Engineer: The target is a DinB-like domain-containing protein from Gemmatimonadota: MKTLLEPADLESALERIARIRPDTPRRWGRMTPHGMVCHLTDAFLGCLGDRPIPDHSTLLGRTAMRFVAATVPMPWPRGVATVAEADQEKSGTQPGDFAEDVQKLREVTEAFVSRLDPETMRHPIFGRMSRAQWGRWGYRHIDHHARQFGL

The starting minibinder is: SEYKEIFEGMFGDFKNATDDEKRQVVRQLERIHAAYKAASGPDDEDNQMFIKVLLVLIAAIEAVLASQ

Predicted starting complex, target first:
Amino acid sequence: MKTLLEPADLESALERIARIRPDTPRRWGRMTPHGMVCHLTDAFLGCLGDRPIPDHSTLLGRTAMRFVAATVPMPWPRGVATVAEADQEKSGTQPGDFAEDVQKLREVTEAFVSRLDPETMRHPIFGRMSRAQWGRWGYRHIDHHARQFGL
Amino acid sequence: SEYKEIFEGMFGDFKNATDDEKRQVVRQLERIHAAYKAASGPDDEDNQMFIKVLLVLIAAIEAVLASQ
Repeated sequence: MKTLLEPADLESALERIARIRPDTPRRWGRMTPHGMVCHLTDAFLGCLGDRPIPDHSTLLGRTAMRFVAATVPMPWPRGVATVAEADQEKSGTQPGDFAEDVQKLREVTEAFVSRLDPETMRHPIFGRMSRAQWGRWGYRHIDHHARQFGL
Repeated sequence: SEYKEIFEGMFGDFKNATDDEKRQVVRQLERIHAAYKAASGPDDEDNQMFIKVLLVLIAAIEAVLASQ
């Protein structure tokens, strides 16, 4: 199973997402290419604690949905990011220069891996996760949006 | 094995939940399952796999409830 904790998987995920262009067509949802870049950056910053995100976790989130998101060996279904897409419209990260924002996403993703600490990190939906679950979640989140844009 | 890891991952937070809380999770999963089944075409392989996973999770939780 792929994980950001493996250097080859991290490189592959970042190379896929780096192919994004301002005019890349999406396959589903309402997110723009630039919006997706900012969304992924905000998600990783939120998990690191660098961007405040309210705790929305419930028993469903901390059990069944966490298990699906970070353990079941399948791509995420469409529609799982509906709340995240709405949050992008209210995002703290404002779109700036597209190329710089793509580079920022790379840097933040690398920081997520290097600073990963299961003792302090909390997912706003899934709550506490193990190091292995965080690595799988991180890869799958990038993969999901890469698929959203055909990357 | 892989099946044991799957159940342990799911049941960690679950073992401290009441039966009513577990039944609420089943109802929530049933609503999600119904929504995805209604909205997903047969060619959406990712959503079709998710639909099957939801049924397995529902059945597993119901088996836990029945064993109590």

Analyst: Every structure and every effect on binding here comes from computational prediction, not measurement.

Engineer: Does the binder change Y36E/M49L improve binding to the target?

Analyst: No, it makes predicted binding worse. Y36 rests against target P77 and hydrogen-bonds to the backbone of R78, whereas glutamate only grazes target G79. Binder N47 also loses its bond to that backbone. L49 still meets target M74, so losing the ring is the likelier cause.

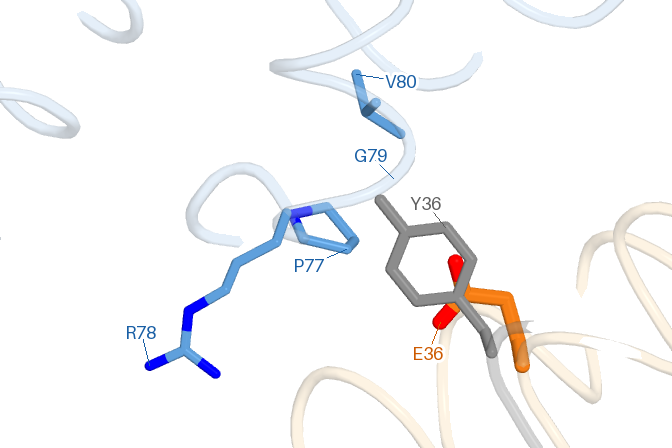
Y36E beside target P77, R78 and G79, with the old side chain gray, the new one orange and target residues blue. The close-ups each come from a single predicted structure, whose polar contacts are dashed; the text counts only contacts that most of the models share.

Engineer: Does I6F/D44E strengthen or weaken the complex?

Analyst: It does neither in the prediction, so the starting design remains the parent. F6 reaches target F67, where isoleucine had no steady contact, while E44 gives up the salt bridge to target R78. The effects may cancel, or both may be small.

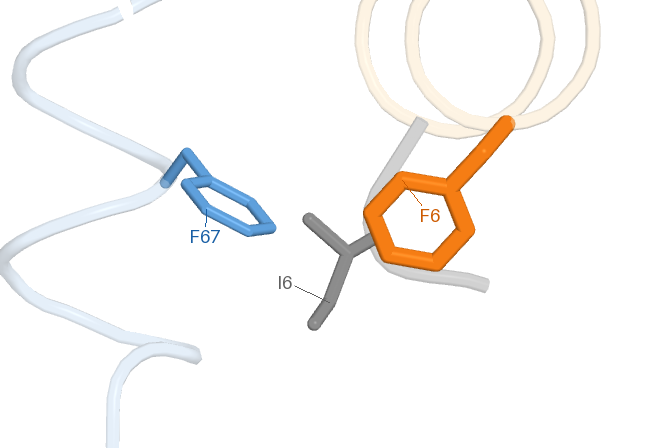
I6F near target F67, with the old binder laid onto the new pose.

Engineer: Is V25F/L54R harmful or helpful to the complex?

Analyst: It is predicted to be very harmful. In the parent, V25 on helix 2 sits against target L59 and L60, while L54 on helix 3 has no steady target contact. The variant cannot be placed reliably, so crowding by the ring or disruption by the new charge is only a guess.

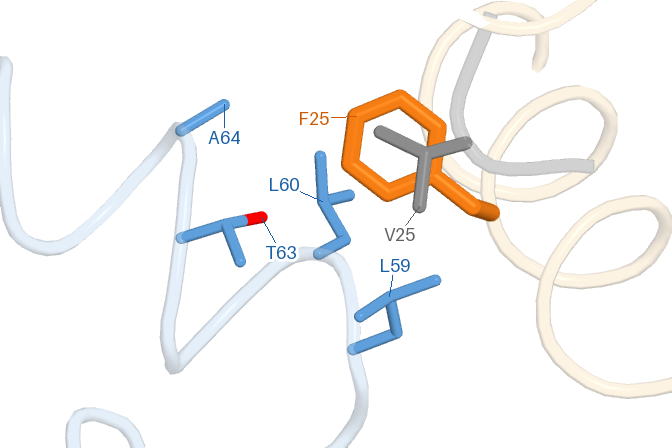
V25F with target L59, L60, T63 and A64.

Engineer: Is D44E/F50I a stronger binder than the parent, or a weaker one?

Analyst: A weaker one, as modelled. I50 keeps the ring's partners, target V68 and P77, and adds M74. However, E44 loses the salt bridge to target R78, and binder D46 leaves target P75. Isoleucine may fill the space less well, though this step doesn't separate the mutations.

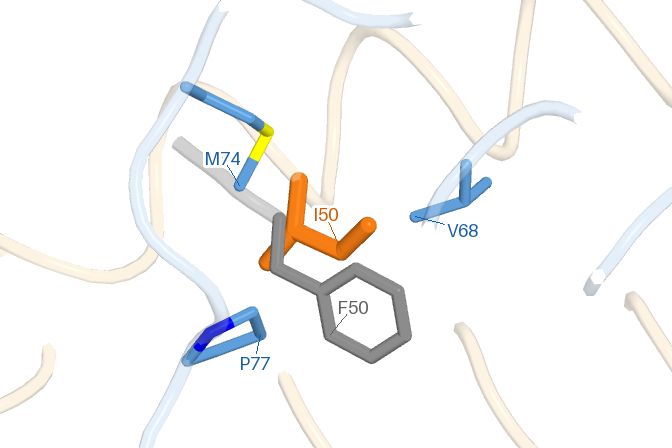
F50I among target V68, M74 and P77.

Engineer: Does L57F improve binding?

Analyst: No, computed binding is worse. Leucine on helix 3 touches target F67, and phenylalanine reaches A64 and V68 too. Those added contacts don't explain the loss, but touching more residues need not mean fitting better.

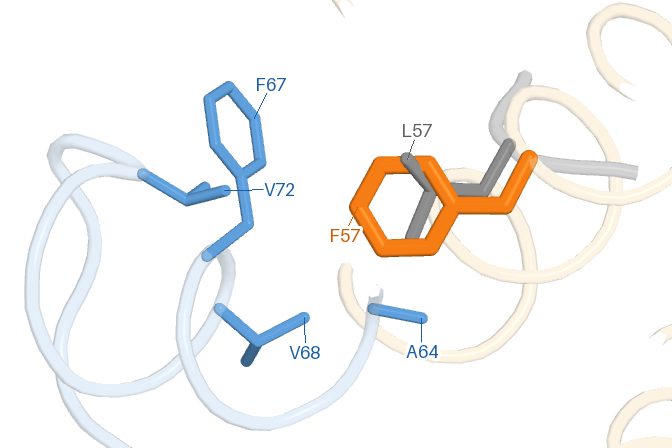
L57F facing target A64, F67 and V68.

Engineer: Does R31A/D46P strengthen or weaken the complex?

Analyst: It strengthens the predicted complex and becomes the parent. Position 31 has no steady target contact either way, and P46 lies against target P75 as aspartate did. Binder F50 gains target V80, while binder Y36 loses target P77. Proline often suits the start of a helix and may steady helix 3, but either mutation could be responsible.

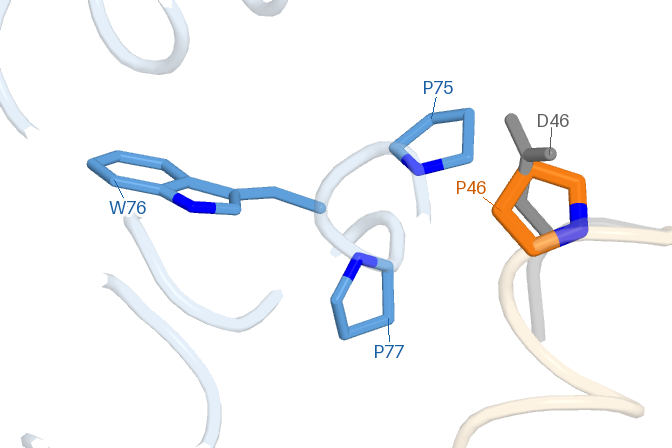
D46P next to target P75, W76 and P77.

Engineer: Is G9E/M49I harmful or helpful?

Analyst: Neither; the prediction is roughly neutral, and the parent stays. Unlike glycine, E9 hydrogen-bonds to target T71 and Q133, while I49 keeps the contact with target M74. The new bonds may only repay the cost of taking polar groups out of water.

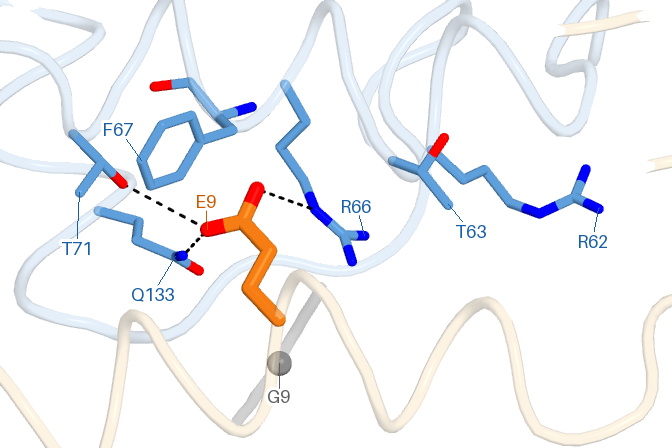
G9E with target residues including T71 and Q133.

Engineer: Which describes Q28E/Y36W, a stronger binder or a weaker one?

Analyst: A stronger one by prediction, and both mutations carry forward. E28 still lies against target L60. W36 keeps tyrosine's hydrogen bond to the target's R78 backbone, loses the one to V80, and rests on G79 and V80 instead of R78. Binder D13 switches its salt bridge from target R66 to R62, and binder F50 leaves target V80. The broader ring plausibly suits this loop, though its effect isn't isolated.

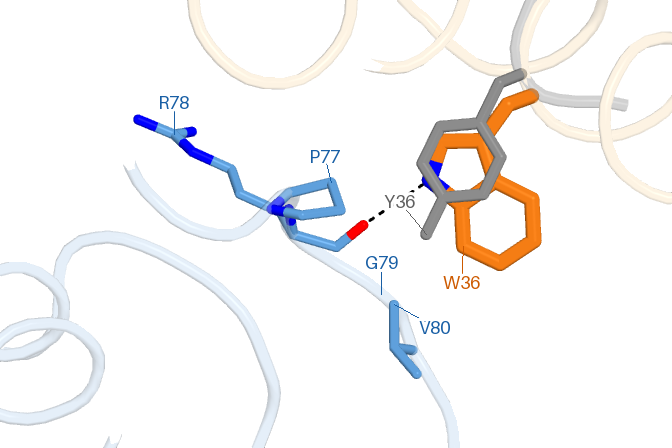
Y36W along target P77, R78, G79 and V80.

Engineer: Does L57I improve binding?

Analyst: No, it makes predicted binding far worse. I57 retains target F67 and adds A64, but binder W36 trades target G79 and its R78 backbone bond for M65 and P77. Isoleucine branches closer to the backbone than leucine, which may alter how the helices sit and disturb distant contacts.

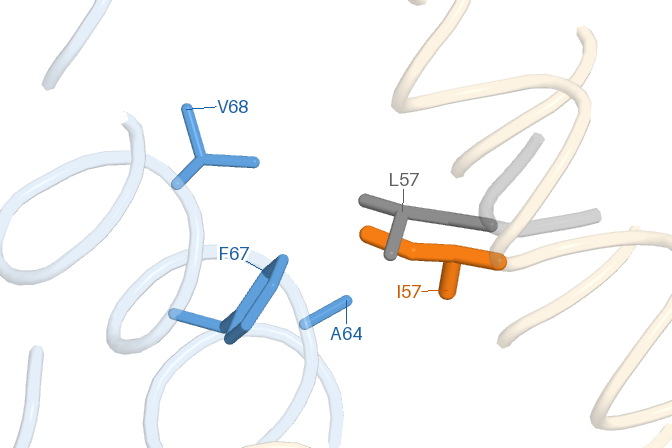
L57I beside target A64, F67 and V68.

Engineer: Does D13Q/D44E strengthen or weaken the complex?

Analyst: It weakens the modelled complex. Q13 still touches target R62 but, being neutral, cannot form aspartate's salt bridge. E44 keeps the salt bridge to target R78 this time, though it no longer nestles against that residue. Either loss could matter.

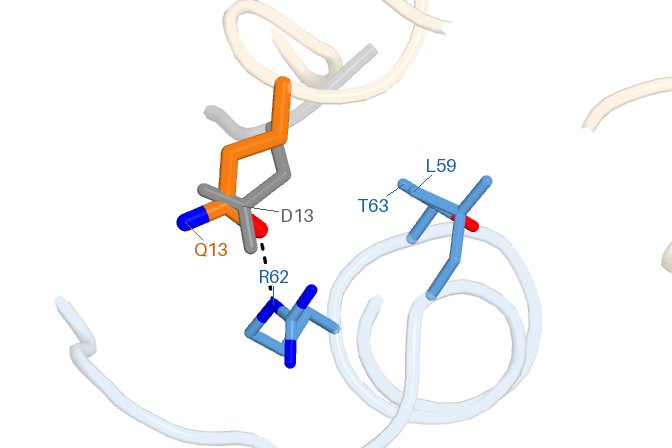
D13Q near target L59, R62 and T63.

Engineer: Is P46D/I51L harmful or helpful?

Analyst: Harmful, according to the prediction. The restored aspartate keeps target P75 and gains a salt bridge to R147, yet binder N47 slips off target P77. Position 51 has no steady target contact before or after. This fits a useful role for proline, though I51L may contribute.

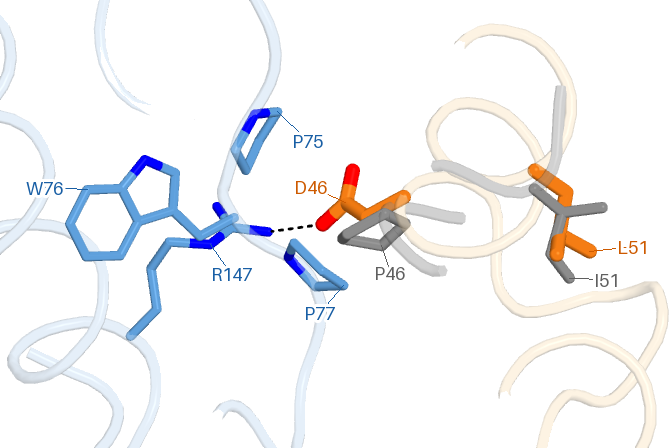
P46D/I51L with target P75, P77 and R147.

Engineer: Is E28L/I32V stronger or weaker than the parent?

Analyst: It is expected to be far weaker. In the parent, E28 lies against target L60, and I32 just brushes target L60 and M65. The variant has no reliable bound arrangement, so contacts cannot explain the drop.

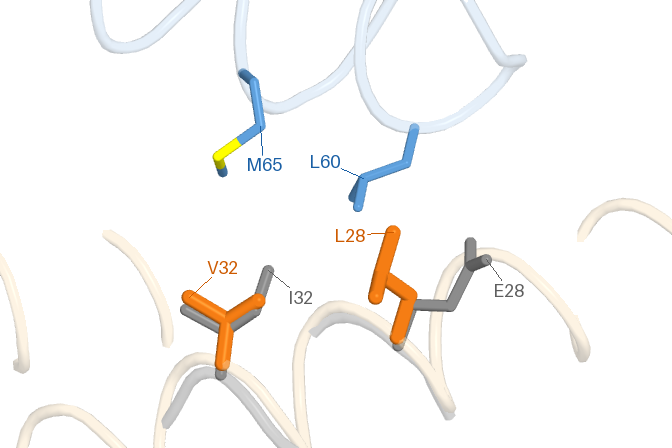
E28L/I32V near target L60 and M65, with the variant laid onto the earlier design's pose.

Engineer: Does F14N improve binding?

Analyst: Yes, predicted binding improves, and this becomes the parent. In the loop after helix 1, asparagine touches target L59 and T63 as phenylalanine did. Binder E21, I32 and L57 gain contacts with target L59, L60 and A64 respectively, although binder D13 loses target R62 and that salt bridge. The smaller residue may let the helices settle closer to the target.

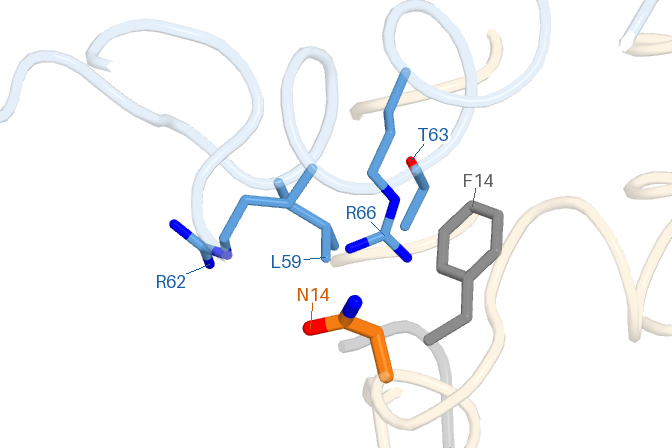
F14N beside target L59, R62 and T63.

Engineer: Does M10H/D13W strengthen or weaken the complex?

Analyst: It greatly weakens the computed complex. M10 spans target T63, A64 and F67, and histidine misses A64. W13 meets target T63, where aspartate only grazed R66. Binder N14, E21 and I32 lose target T63, L59 and L60 respectively, suggesting that one or both rings unsettle the fit along this helix.

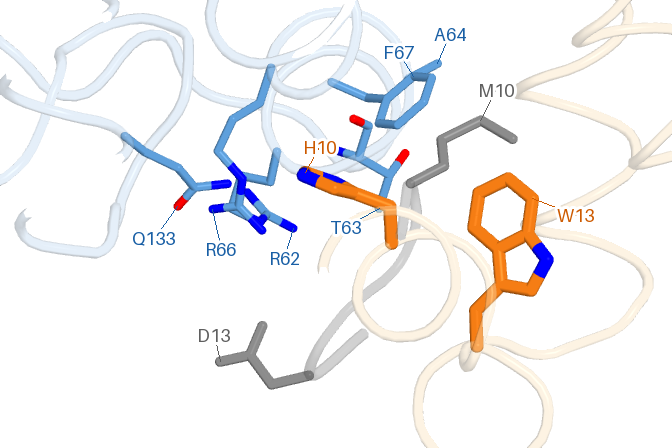
M10H/D13W with target T63, A64, R66 and F67.

Engineer: Is M10V/N47M harmful or helpful?

Analyst: Harmful, as modelled. V10 keeps target T63 and F67 and gains a backbone hydrogen bond with R66, but misses A64. M47 still touches target P77, yet lacks the amide that bonded to the R78 backbone. Binder W36 and D44 also lose their polar links to target R78. New contacts with target L59 and M65 apparently don't compensate.

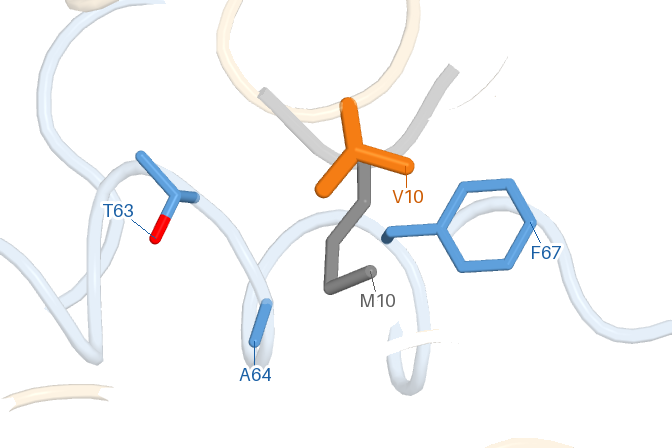
M10V facing target T63, A64 and F67.

Engineer: Is F11Y/D44L a stronger binder or a weaker one?

Analyst: Neither; it is predicted to bind equivalently, so the parent stays. Y11 adds target L59 to the existing T63 contact, while L44 leans on target R78 without a salt bridge. Binder E21, W36 and F50 lose target L59, G79 and M65 respectively. Gains and losses may balance.

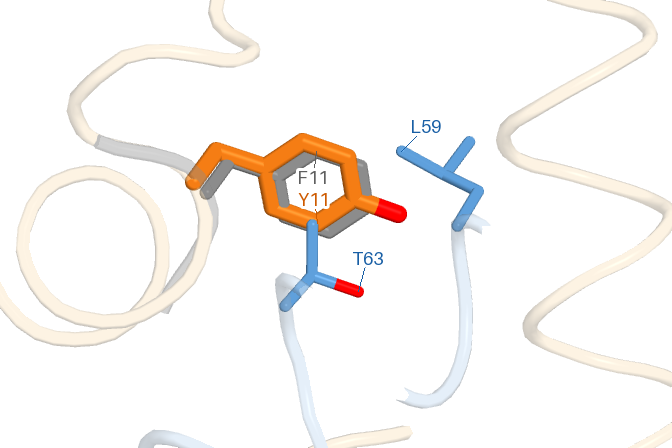
F11Y beside target L59 and T63.

Engineer: Does F11Y alone improve binding?

Analyst: No, it is roughly neutral in the prediction and isn't kept. Y11 again picks up target L59 as binder E21 lets go of it. Read with the previous step, this suggests that D44L costs little and the salt bridge there is dispensable.

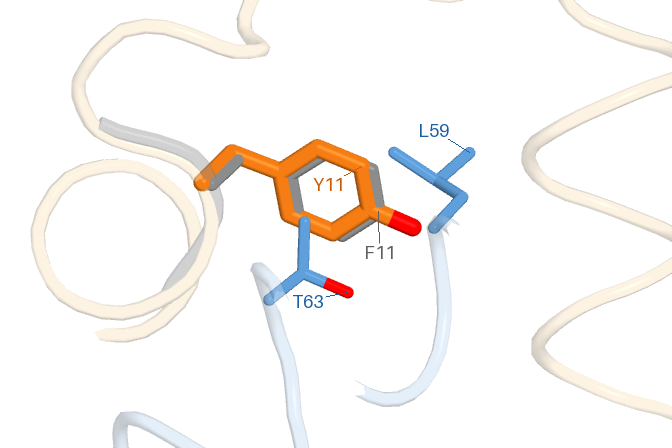
F11Y with target L59 and T63.

Engineer: Which design comes out best overall?

Analyst: The one carrying F14N/Q28E/R31A/Y36W/D46P. It is predicted to bind far better than the start, with a confidently modelled interface. Its sequence is: SEYKEIFEGMFGDNKNATDDEKRQVVRELEAIHAAWKAASGPDDEPNQMFIKVLLVLIAAIEAVLASQ

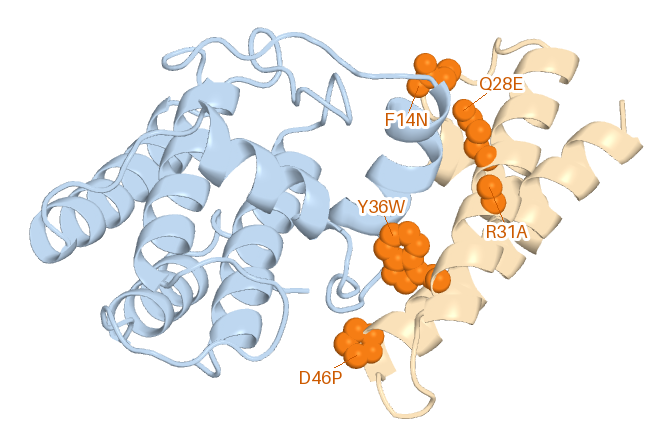
The whole final complex, with the target pale blue, the binder pale orange and side chains that differ from the start as orange spheres.

Engineer: What does this target want from a binder?

Analyst: The predictions favor well-fitted, mostly nonpolar side chains along the target's helical stretch from L59 to V68. Binder M10, F11, V25, L29, I32 and L57 supply them, with E21 and E28 alongside. Single mutations give the clearest lessons: asparagine is favored over phenylalanine at 14, and leucine over phenylalanine or isoleucine at 57.

Across target V72 to V80, the predictions favor nonpolar cover from binder P46, M49, F50 and V53, plus hydrogen bonds to the target's R78 backbone from an aromatic donor at 36 and an amide at 47. That evidence comes from paired mutations or contacts alone, so it is less certain.

They disfavor replacing the flexible methionine at 10 with histidine or valine, removing the ring at 36 or 50, and the pairs V25F/L54R and E28L/I32V. Nor do they reliably reward extra contacts or salt bridges, which appear to matter less than a shape that fits both the target's helix and its loop.